Designing an antibody against a bacterial nucleotidyl transferase domain protein

The target is a bacterial polymerase nucleotidyl transferase domain-containing protein, or possibly one domain of it. Its site spans helices, strands and loops, and mixes charged and hydrophobic side chains.

Target sequence: MIDLDTYQTQIADICKALAIKRLDLVGSAARDDFCPLDSDIDVLVEFEGSADLFHRYFELKARLEALFGKKVDVIQARAVKNPYVRKTIERDRILVYGA

Starting antibody Fv: VH: EVQLVESGGGLVQPGGSLRLSCAASGFTFSYYIMNWVRQAPGKGLEWVGEIENKLFKYTTHYAESVKGRFTISRDDSKNSLYLQMNSLKTEDTAVYYCARIDDPDGTKFSYDYYLDPWGQGTTVTVSS VL: DIVMTQTPLSLSVTPGQPASISCKSSQSLEYSPGKDALNWVLQKPGQSPQRLIYEATNRASGVPDRFSGSGSGTDFTLKISRVEAEDVGVYYCMQNWYDYTFGQGTKLEIK

The two are predicted to dock like this:
Amino acid sequence: MIDLDTYQTQIADICKALAIKRLDLVGSAARDDFCPLDSDIDVLVEFEGSADLFHRYFELKARLEALFGKKVDVIQARAVKNPYVRKTIERDRILVYGA
Amino acid sequence: EVQLVESGGGLVQPGGSLRLSCAASGFTFSYYIMNWVRQAPGKGLEWVGEIENKLFKYTTHYAESVKGRFTISRDDSKNSLYLQMNSLKTEDTAVYYCARIDDPDGTKFSYDYYLDPWGQGTTVTVSS
Amino acid sequence: DIVMTQTPLSLSVTPGQPASISCKSSQSLEYSPGKDALNWVLQKPGQSPQRLIYEATNRASGVPDRFSGSGSGTDFTLKISRVEAEDVGVYYCMQNWYDYTFGQGTKLEIK
């Protein structure tokens, strides 16, 4: 599992700047089977509002990649519709920012 | 085999209220995200809103045009979806469809999901 | 909301002729490199809508290869290489990047 305490302030600053309502760690990065050399980091995002989503999405991805030094896949929570994927996400998600 | 049947449409005056129901059968209703979509006479489709399943705490999302006036709810024990419509306007005149989100590939984190099936619709007319 | 604008709103096409429908979004629909959250949907007379194209360019299962989608970002096109009588109906583009927004629809008729 990735160590979030190291990055907590920087993640909060990024999320505030991009009007992010909630950010969670999901997938293998949220589990004990995370492989630092092989695994990408998956984050689940809830945006505040619908303005300028392209910029906010790619800027979040870019800033988190710079912060973690790894590829980051950004997943918009409102787009996850498959019930089996949703069940897995809810089981494994770890809150990183927001309510 | 999979069916959605809407009911509760009718004639109502502006400012009035109406409650639509959607009865589901042929699938595990409690697993799926459910949606309302409407179509005004001679016009195109307009998404109204959605309600998530229990795992996502039945969170609702609405189109801006109905936010604050419409409320989506569900009763998983009755396989039923509801739309409470308040402060109705003539612009709300439409056929209202319920629809299920389907993602048959199960592909994680992709946008290949779609609304299937749809019900037959129930007609709401808002006029004075 | 993300606004979707279709042109034309109406087409009248001789069978066997091509048709082309344009869709523009108020924001980019690119959610990953080379992937756009844009769908094309057909509502045949008296029927529920059916999916034709997803992720801007991919045909849904069972959709004939005369239908093709193209474009990226904010500009998208649906093409029918040779229109058949069964293709009549209303065609919608729809974004599913942030909730759902449909275009106004394009009514296709055979003349």
């Amino acid at each position: 599992m990735i160590d979030l305490d190291t990055y907590q302030t920087q993640i909060a600053d990024i999320c505030k700047a991009l009007a992010i309502k909630r950010l969670d760690l999901v997938g293998s990065a949220a589990r004990d089977d995370f492989c630092p050399l092989d695994s990408d980091i998956d984050v689940l995002v809830e945006f505040e509002g619908s303005a300028d989503l392209f910029h906010r999405y790619f800027e979040l991805k870019a800033r988190l990649e710079a912060l973690f030094g790894k590829k980051v896949d950004v997943i918009q929570a409102r787009a996850v519709k498959n019930p089996y994927v949703r069940k897995t996400i809810e089981r494994d998600r770890i809150l990183v920012y927001g309510a | 085999e999979v069916q959605l049947v809407e009911s509760g449409g009718g004639l109502v005056q502006p400012g009035g209220s109406l409650r639509l129901s959607c009865a589901a059968s042929g699938f595990t209703f409690s697993y799926y995200i459910m949606n309302w979509v409407r179509q005004a006479p001679g016009k195109g489709l307009e998404w109204v809103g959605e309600i998530e399943n229990k795992l996502f705490k039945y969170t609702t999302h609405y189109a801006e045009s109905v936010k604050g006036r419409f409320t989506i709810s569900r009763d998983d024990s009755k396989n039923s979806l509801y739309l409470q419509m308040n402060s109705l306007k003539t612009e709300d005149t439409a056929v209202y469809y319920c629809a299920r989100i389907d993602d048959p590939d199960g592909t994680k984190f992709s946008y290949d999901y779609y609304l299937d099936p749809w019900g037959q619709g129930t007609t709401v007319t808002v006029s004075s | 909301d993300i606004v979707m604008t279709q042109t034309p709103l109406s087409l009248s096409v001789t069978p066997g002729q091509p048709a082309s429908i344009s869709c523009k979004s108020s924001q980019s629909l690119e959610y990953s490199p080379g992937k756009d959250a844009l769908n094309w949907v057909l509502q045949k007379p008296g029927q529920s809508p059916q999916r034709l194209i997803y992720e801007a360019t991919n045909r849904a299962s069972g959709v004939p290869d005369r239908f093709s989608g193209s474009g990226s970002g904010t500009d998208f096109t649906l093409k029918i290489s040779r229109v058949e009588a069964e293709d009549v109906g209303v065609y919608y583009c729809m974004q599913n990047w942030y909730d759902y927004t449909f275009g106004q629809g394009t009514k296709l008729e055979i003349k």

Numbering runs sequentially along each chain rather than by an antibody scheme. Every structure and change in binding here is predicted, not measured. Each design is compared with the parent sequence, the best so far.

1. Problem: Is heavy-chain glutamate 52 to alanine harmful or helpful to the complex? Solution: Harmful, by prediction. Heavy-chain Glu52 forms a salt bridge with target Arg86, and the alanine design cannot be placed reliably on the target. Losing that charge pair is the likely cause. Glutamate stays.

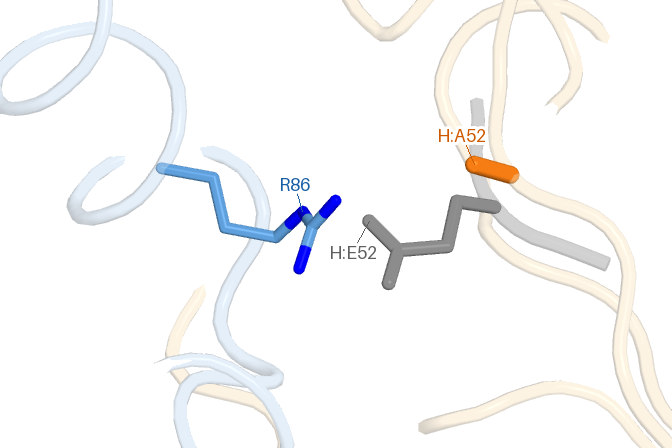
Heavy-chain glutamate 52 to alanine is overlaid on the earlier pose, with the old side chain gray, the new one orange and target Arg86 blue. In every panel, a dashed line is a polar contact in that particular model; some don't hold up in repeat predictions, and the text doesn't count them.

2. Problem: What is your verdict on light-chain glutamine 27 to tyrosine with tyrosine 31 to asparagine: a help, a hindrance or neither? Solution: Neither, really; predicted binding is about the same. Light-chain position 27 trades hydrogen bonds to the backbone of target Ser50, Asp52 and Leu53 for packing against Phe54. Light-chain Asn31 only grazes target Tyr57, where tyrosine makes a backbone hydrogen bond. The new packing may offset the lost bonds. Neither mutation is kept.

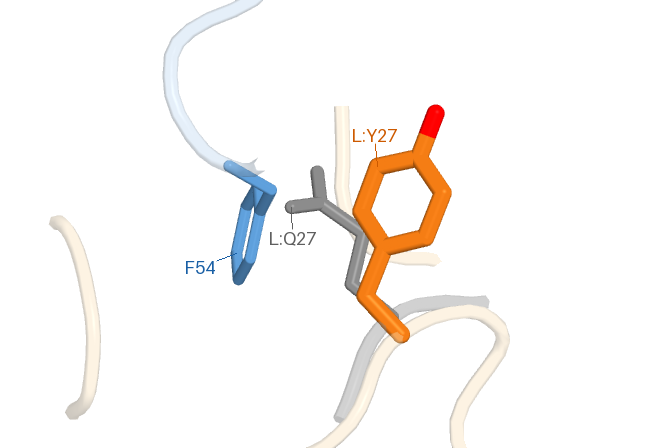
Light-chain glutamine 27 to tyrosine is shown with target Phe54, the old binder overlaid on the new pose.

3. Problem: If heavy-chain isoleucine 101 to aspartate were made, would the antibody lose grip? Solution: No, its grip is predicted to tighten. In CDR-H3, Ile101 rests against target Lys81. Aspartate keeps that contact and adds a salt bridge, probably suiting the lysine's charge better than hydrocarbon does. Elsewhere, heavy-chain Glu50 pairs with target Arg78 and heavy-chain Asn53 hydrogen-bonds to target Arg86, while light-chain Gln27 loses its bonds to the target backbone. This design becomes the parent sequence.

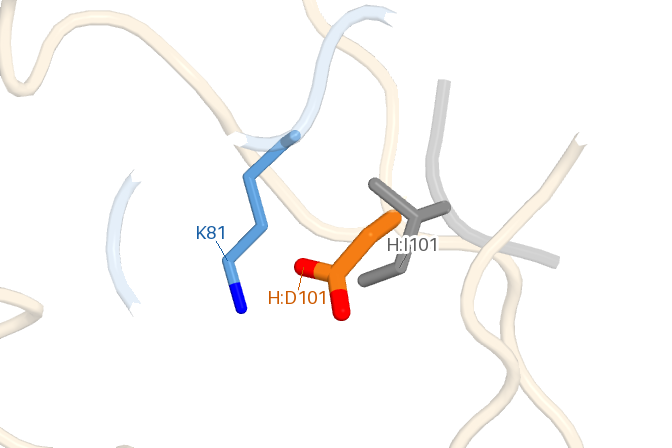
Heavy-chain isoleucine 101 to aspartate is shown with target Lys81.

4. Problem: True or false: heavy-chain tyrosine 32 to leucine with isoleucine 33 to tyrosine favors binding. Solution: False; predicted binding is strongly disfavored. In CDR-H1, Tyr32 touches target Pro83, and Ile33 lies against target Lys81 and Arg86. No convincing complex emerges. The bulkier residue at 33 may crowd the site, but the two effects cannot be separated. Both mutations are dropped.

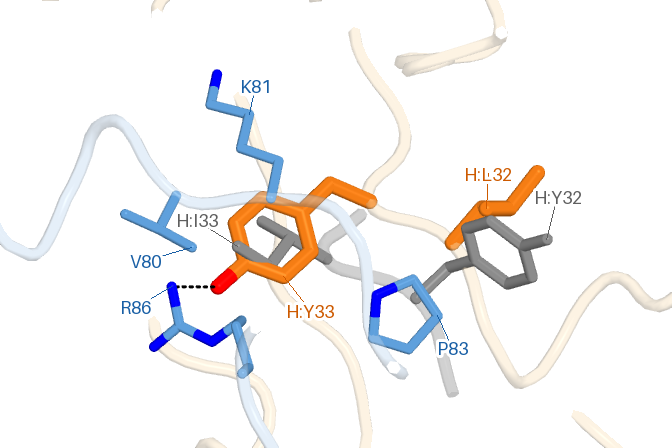
Heavy-chain tyrosine 32 to leucine and isoleucine 33 to tyrosine appear with target Lys81, Pro83 and Arg86.

5. Problem: What does heavy-chain aspartate 101 to serine with aspartate 105 to tyrosine do to the complex? Solution: It greatly weakens the modelled complex. Serine cannot reproduce the salt bridge from heavy-chain Asp101 to target Lys81, whereas heavy-chain Asp105 has no consistent contact to lose. The bridge is the natural suspect, though the new arrangement is uncertain and tyrosine could also interfere. Both aspartates stay.

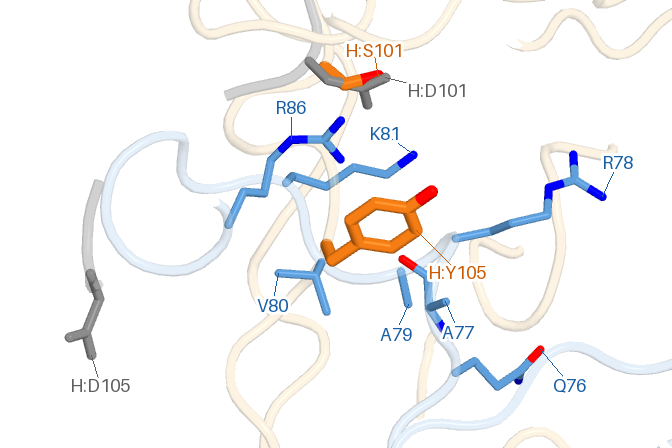
Heavy-chain aspartate 101 to serine and aspartate 105 to tyrosine are overlaid on the earlier pose with target Ala79, Val80 and Lys81.

6. Problem: Is light-chain tyrosine 98 to aspartate harmful or helpful? Solution: Harmful, as computed. In CDR-L3, Tyr98 contacts target Ser50 and Leu53 and hydrogen-bonds to Arg78. Aspartate keeps the Leu53 contact and forms a salt bridge with Arg78, but lets go of Ser50. Apparently the charge pair does not repay the loss of the ring, and tyrosine stays.

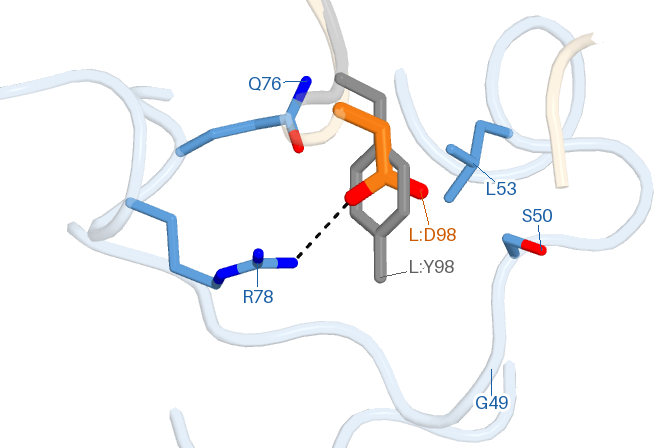
Light-chain tyrosine 98 to aspartate is shown with target Ser50, Leu53 and Arg78.

7. Problem: Would you call heavy-chain leucine 55 to arginine a help, a hindrance or neither? Solution: A large hindrance to predicted binding. In CDR-H2, Leu55 nestles against target Arg86, Lys87 and Glu90. Arginine yields no dependable placement, perhaps because the basic neighbors repel it despite the nearby glutamate. Leucine stays.

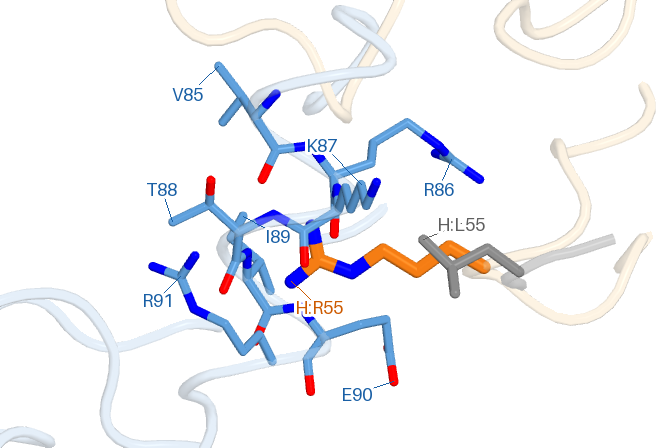
Heavy-chain leucine 55 to arginine is overlaid on the earlier pose with target Arg86, Lys87 and Glu90.

8. Problem: With heavy-chain tyrosine 31 to histidine and isoleucine 33 to leucine, would the antibody lose grip? Solution: Yes, its predicted grip loosens greatly. In CDR-H1, Tyr31 covers target Pro83 and Tyr84, while Ile33 meets target Lys81 and Arg86. The new structure is too uncertain to explain the loss, and neither mutation can be blamed alone. The parent sequence stands.

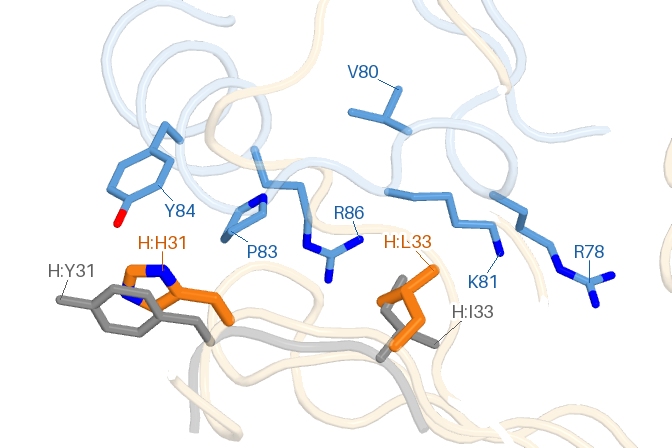
Heavy-chain tyrosine 31 to histidine and isoleucine 33 to leucine are overlaid on the earlier pose with target Lys81, Pro83, Tyr84 and Arg86.

9. Problem: True or false: heavy-chain phenylalanine 109 to isoleucine with light-chain tryptophan 97 to valine favors binding. Solution: False; computed binding is far worse. Phe109 in CDR-H3 contacts target Ile75. Trp97 in CDR-L3 spreads across target Leu53, Phe54 and Tyr57, with a backbone hydrogen bond to Gln76. Shrinking both aromatics plausibly sacrifices hydrophobic contact, though no trustworthy structure confirms it. Neither mutation is kept.

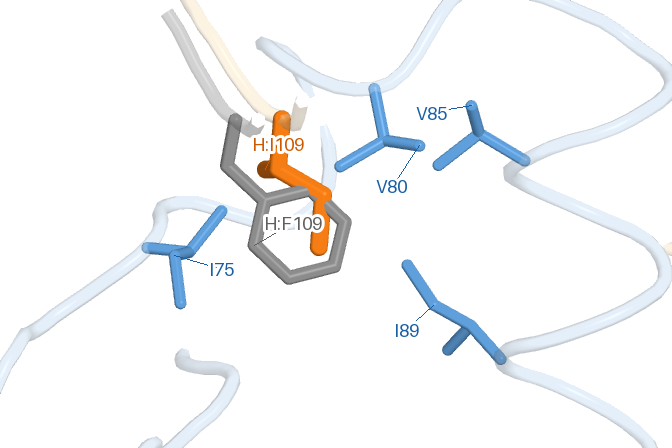
Heavy-chain phenylalanine 109 to isoleucine appears with target Ile75, Val80, Val85 and Ile89.

10. Problem: What does heavy-chain phenylalanine 56 to arginine do to the strength of the complex? Solution: It sharply weakens it, by prediction. In CDR-H2, Phe56 lies along target Arg86 and Glu90, and with arginine the antibody's position is unresolved. As at position 55, a positive charge seems a poor substitute for a nonpolar surface beside Arg86. The mutation is dropped.

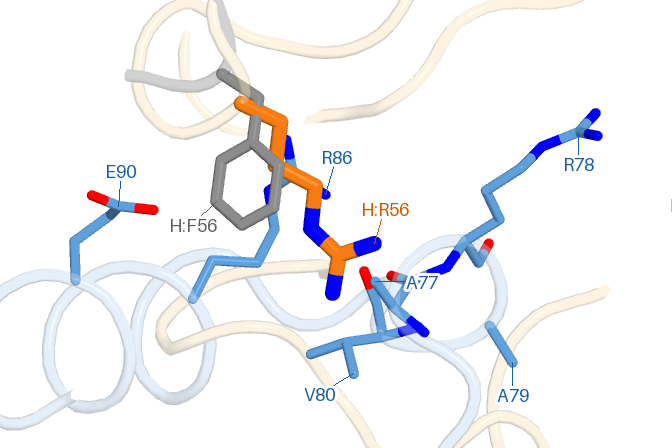
Heavy-chain phenylalanine 56 to arginine is overlaid on the earlier pose with target Val80, Arg86 and Glu90.

11. Problem: Is light-chain tryptophan 97 to leucine harmful or helpful? Solution: Harmful to the predicted complex. Leucine retains the contact with target Leu53 and the backbone hydrogen bond to Gln76, but no longer reaches Phe54 or Tyr57. Heavy-chain Asn53 and Leu55 also lose target Arg86. Consistent with design 9, this patch appears to need a broad ring. Tryptophan stays.

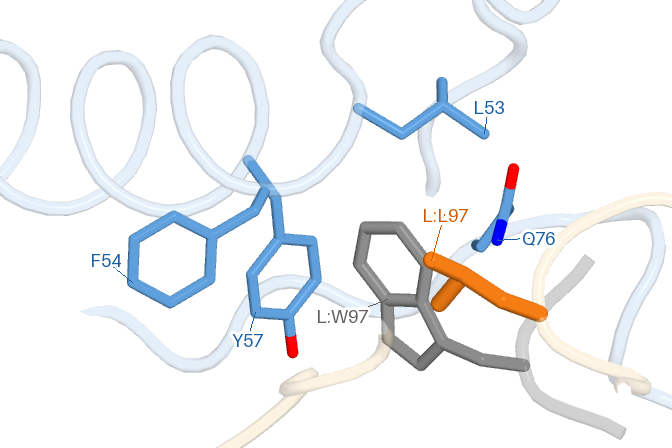
Light-chain tryptophan 97 to leucine appears with target Leu53, Phe54, Tyr57 and Gln76.

12. Problem: How do you judge light-chain glutamine 27 to methionine with tyrosine 98 to aspartate: a help, a hindrance or neither? Solution: A major hindrance, as modelled. Light-chain Asp98 again loses target Ser50 and forms a salt bridge with Arg78. Methionine touches target Phe54, as glutamine does in the parent sequence. The drop exceeds that of design 6, suggesting that methionine adds a cost the contacts do not explain. Both mutations are dropped.

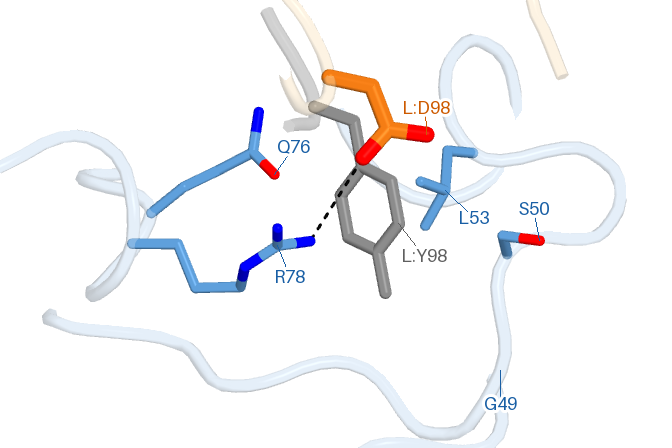
Light-chain tyrosine 98 to aspartate appears with target Ser50, Leu53, Gln76 and Arg78.

13. Problem: If heavy-chain isoleucine 33 to leucine and phenylalanine 56 to tryptophan were made, would the antibody lose grip? Solution: No, its grip is expected to tighten. Heavy-chain Leu33 keeps target Arg86 but releases Lys81. Heavy-chain Trp56 leaves target Glu90, reaches Leu44, Ala77, Val80 and Ile89, and stays against Arg86 while hydrogen-bonding to its backbone. A larger ring with a hydrogen-bond donor plausibly suits this hydrophobic patch, although neither mutation is tested alone. Both enter the parent sequence.

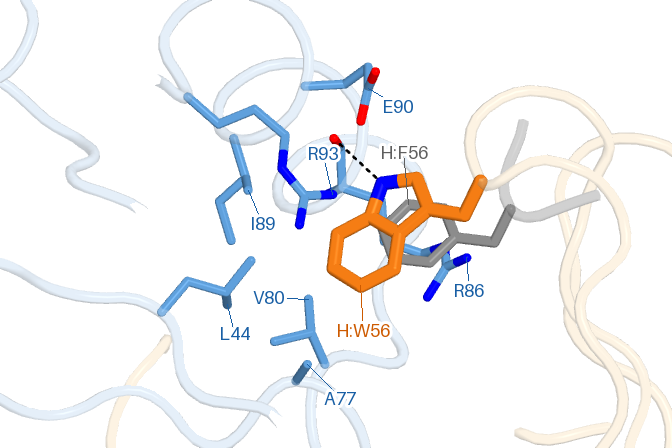
Heavy-chain phenylalanine 56 to tryptophan appears with target Leu44, Ala77, Val80, Arg86 and Ile89.

14. Problem: True or false: heavy-chain glycine 106 to threonine with light-chain glutamine 27 to arginine favors binding. Solution: False; predicted binding suffers badly. Gly106 in CDR-H3 just brushes target Asn82 and Val85, while Gln27 in CDR-L1 again bonds to the backbone of target Ser50, Asp52 and Leu53. Threonine may strain its loop, or arginine may disrupt those bonds, but no credible arrangement emerges to decide. The parent sequence stands.

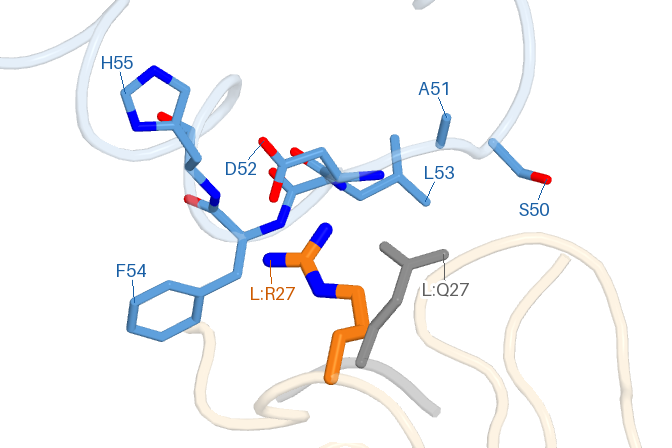
Light-chain glutamine 27 to arginine is overlaid on the earlier pose with target Ser50, Asp52, Leu53 and Phe54.

15. Problem: What does heavy-chain tyrosine 31 to aspartate with aspartate 112 to serine do to the complex? Solution: It strengthens the computed complex. Heavy-chain position 31 touches target Pro83 before and after, and position 112 in CDR-H3 has no lasting contact either way, so these contacts do not explain the gain. Aspartate might complement nearby target Lys87, or the effect may be indirect: heavy-chain Leu55 regains target Arg86, and light-chain Trp97 settles against target Gln76. Both mutations are kept.

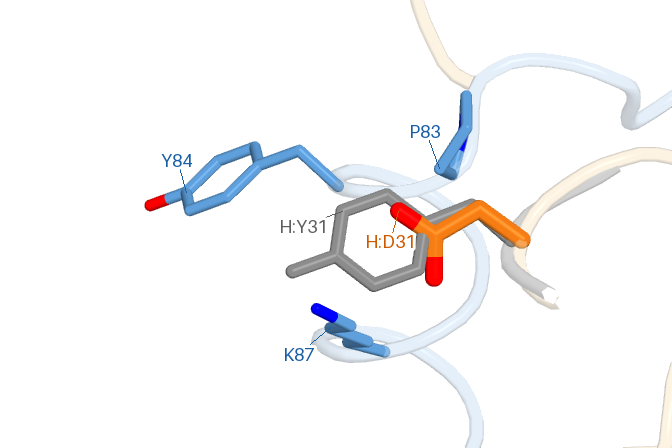
Heavy-chain tyrosine 31 to aspartate appears with target Pro83, Tyr84 and Lys87.

Design 15 is the best overall, with a confidently modelled interface and far better predicted binding than the start. It carries heavy-chain Asp31, Leu33, Trp56, Asp101 and Ser112, with the light chain unchanged.

Final sequence: VH: EVQLVESGGGLVQPGGSLRLSCAASGFTFSDYLMNWVRQAPGKGLEWVGEIENKLWKYTTHYAESVKGRFTISRDDSKNSLYLQMNSLKTEDTAVYYCARDDDPDGTKFSYSYYLDPWGQGTTVTVSS VL: DIVMTQTPLSLSVTPGQPASISCKSSQSLEYSPGKDALNWVLQKPGQSPQRLIYEATNRASGVPDRFSGSGSGTDFTLKISRVEAEDVGVYYCMQNWYDYTFGQGTKLEIK

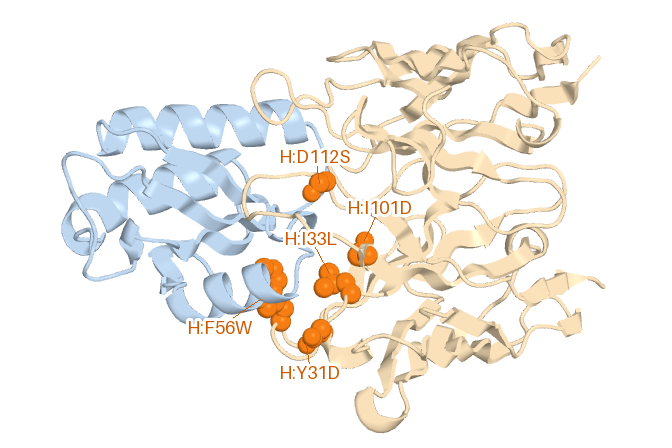
The final complex shows the target in pale blue, the binder in pale orange and the side chains that differ from the start as orange spheres.

What does this target want from a binder? The predictions favor acidic partners for its basic residues: heavy-chain Glu50 and Asp101 for target Lys81, heavy-chain Glu52 for target Arg86, and light-chain Asp99 for target Arg78. Of these, only Glu52 and Asp101 are supported by single mutations. They also favor large aromatics: light-chain Trp97 and Tyr98 around target Leu53, and heavy-chain Trp56, introduced with Leu33, against target Val80 and Ile89. Heavy-chain Asp31 and Ser112 are supported only as a pair.

The predictions argue against arginine at heavy-chain 55 or 56, smaller aliphatic residues at light-chain 97, and giving up the ring at light-chain 98 even for a salt bridge.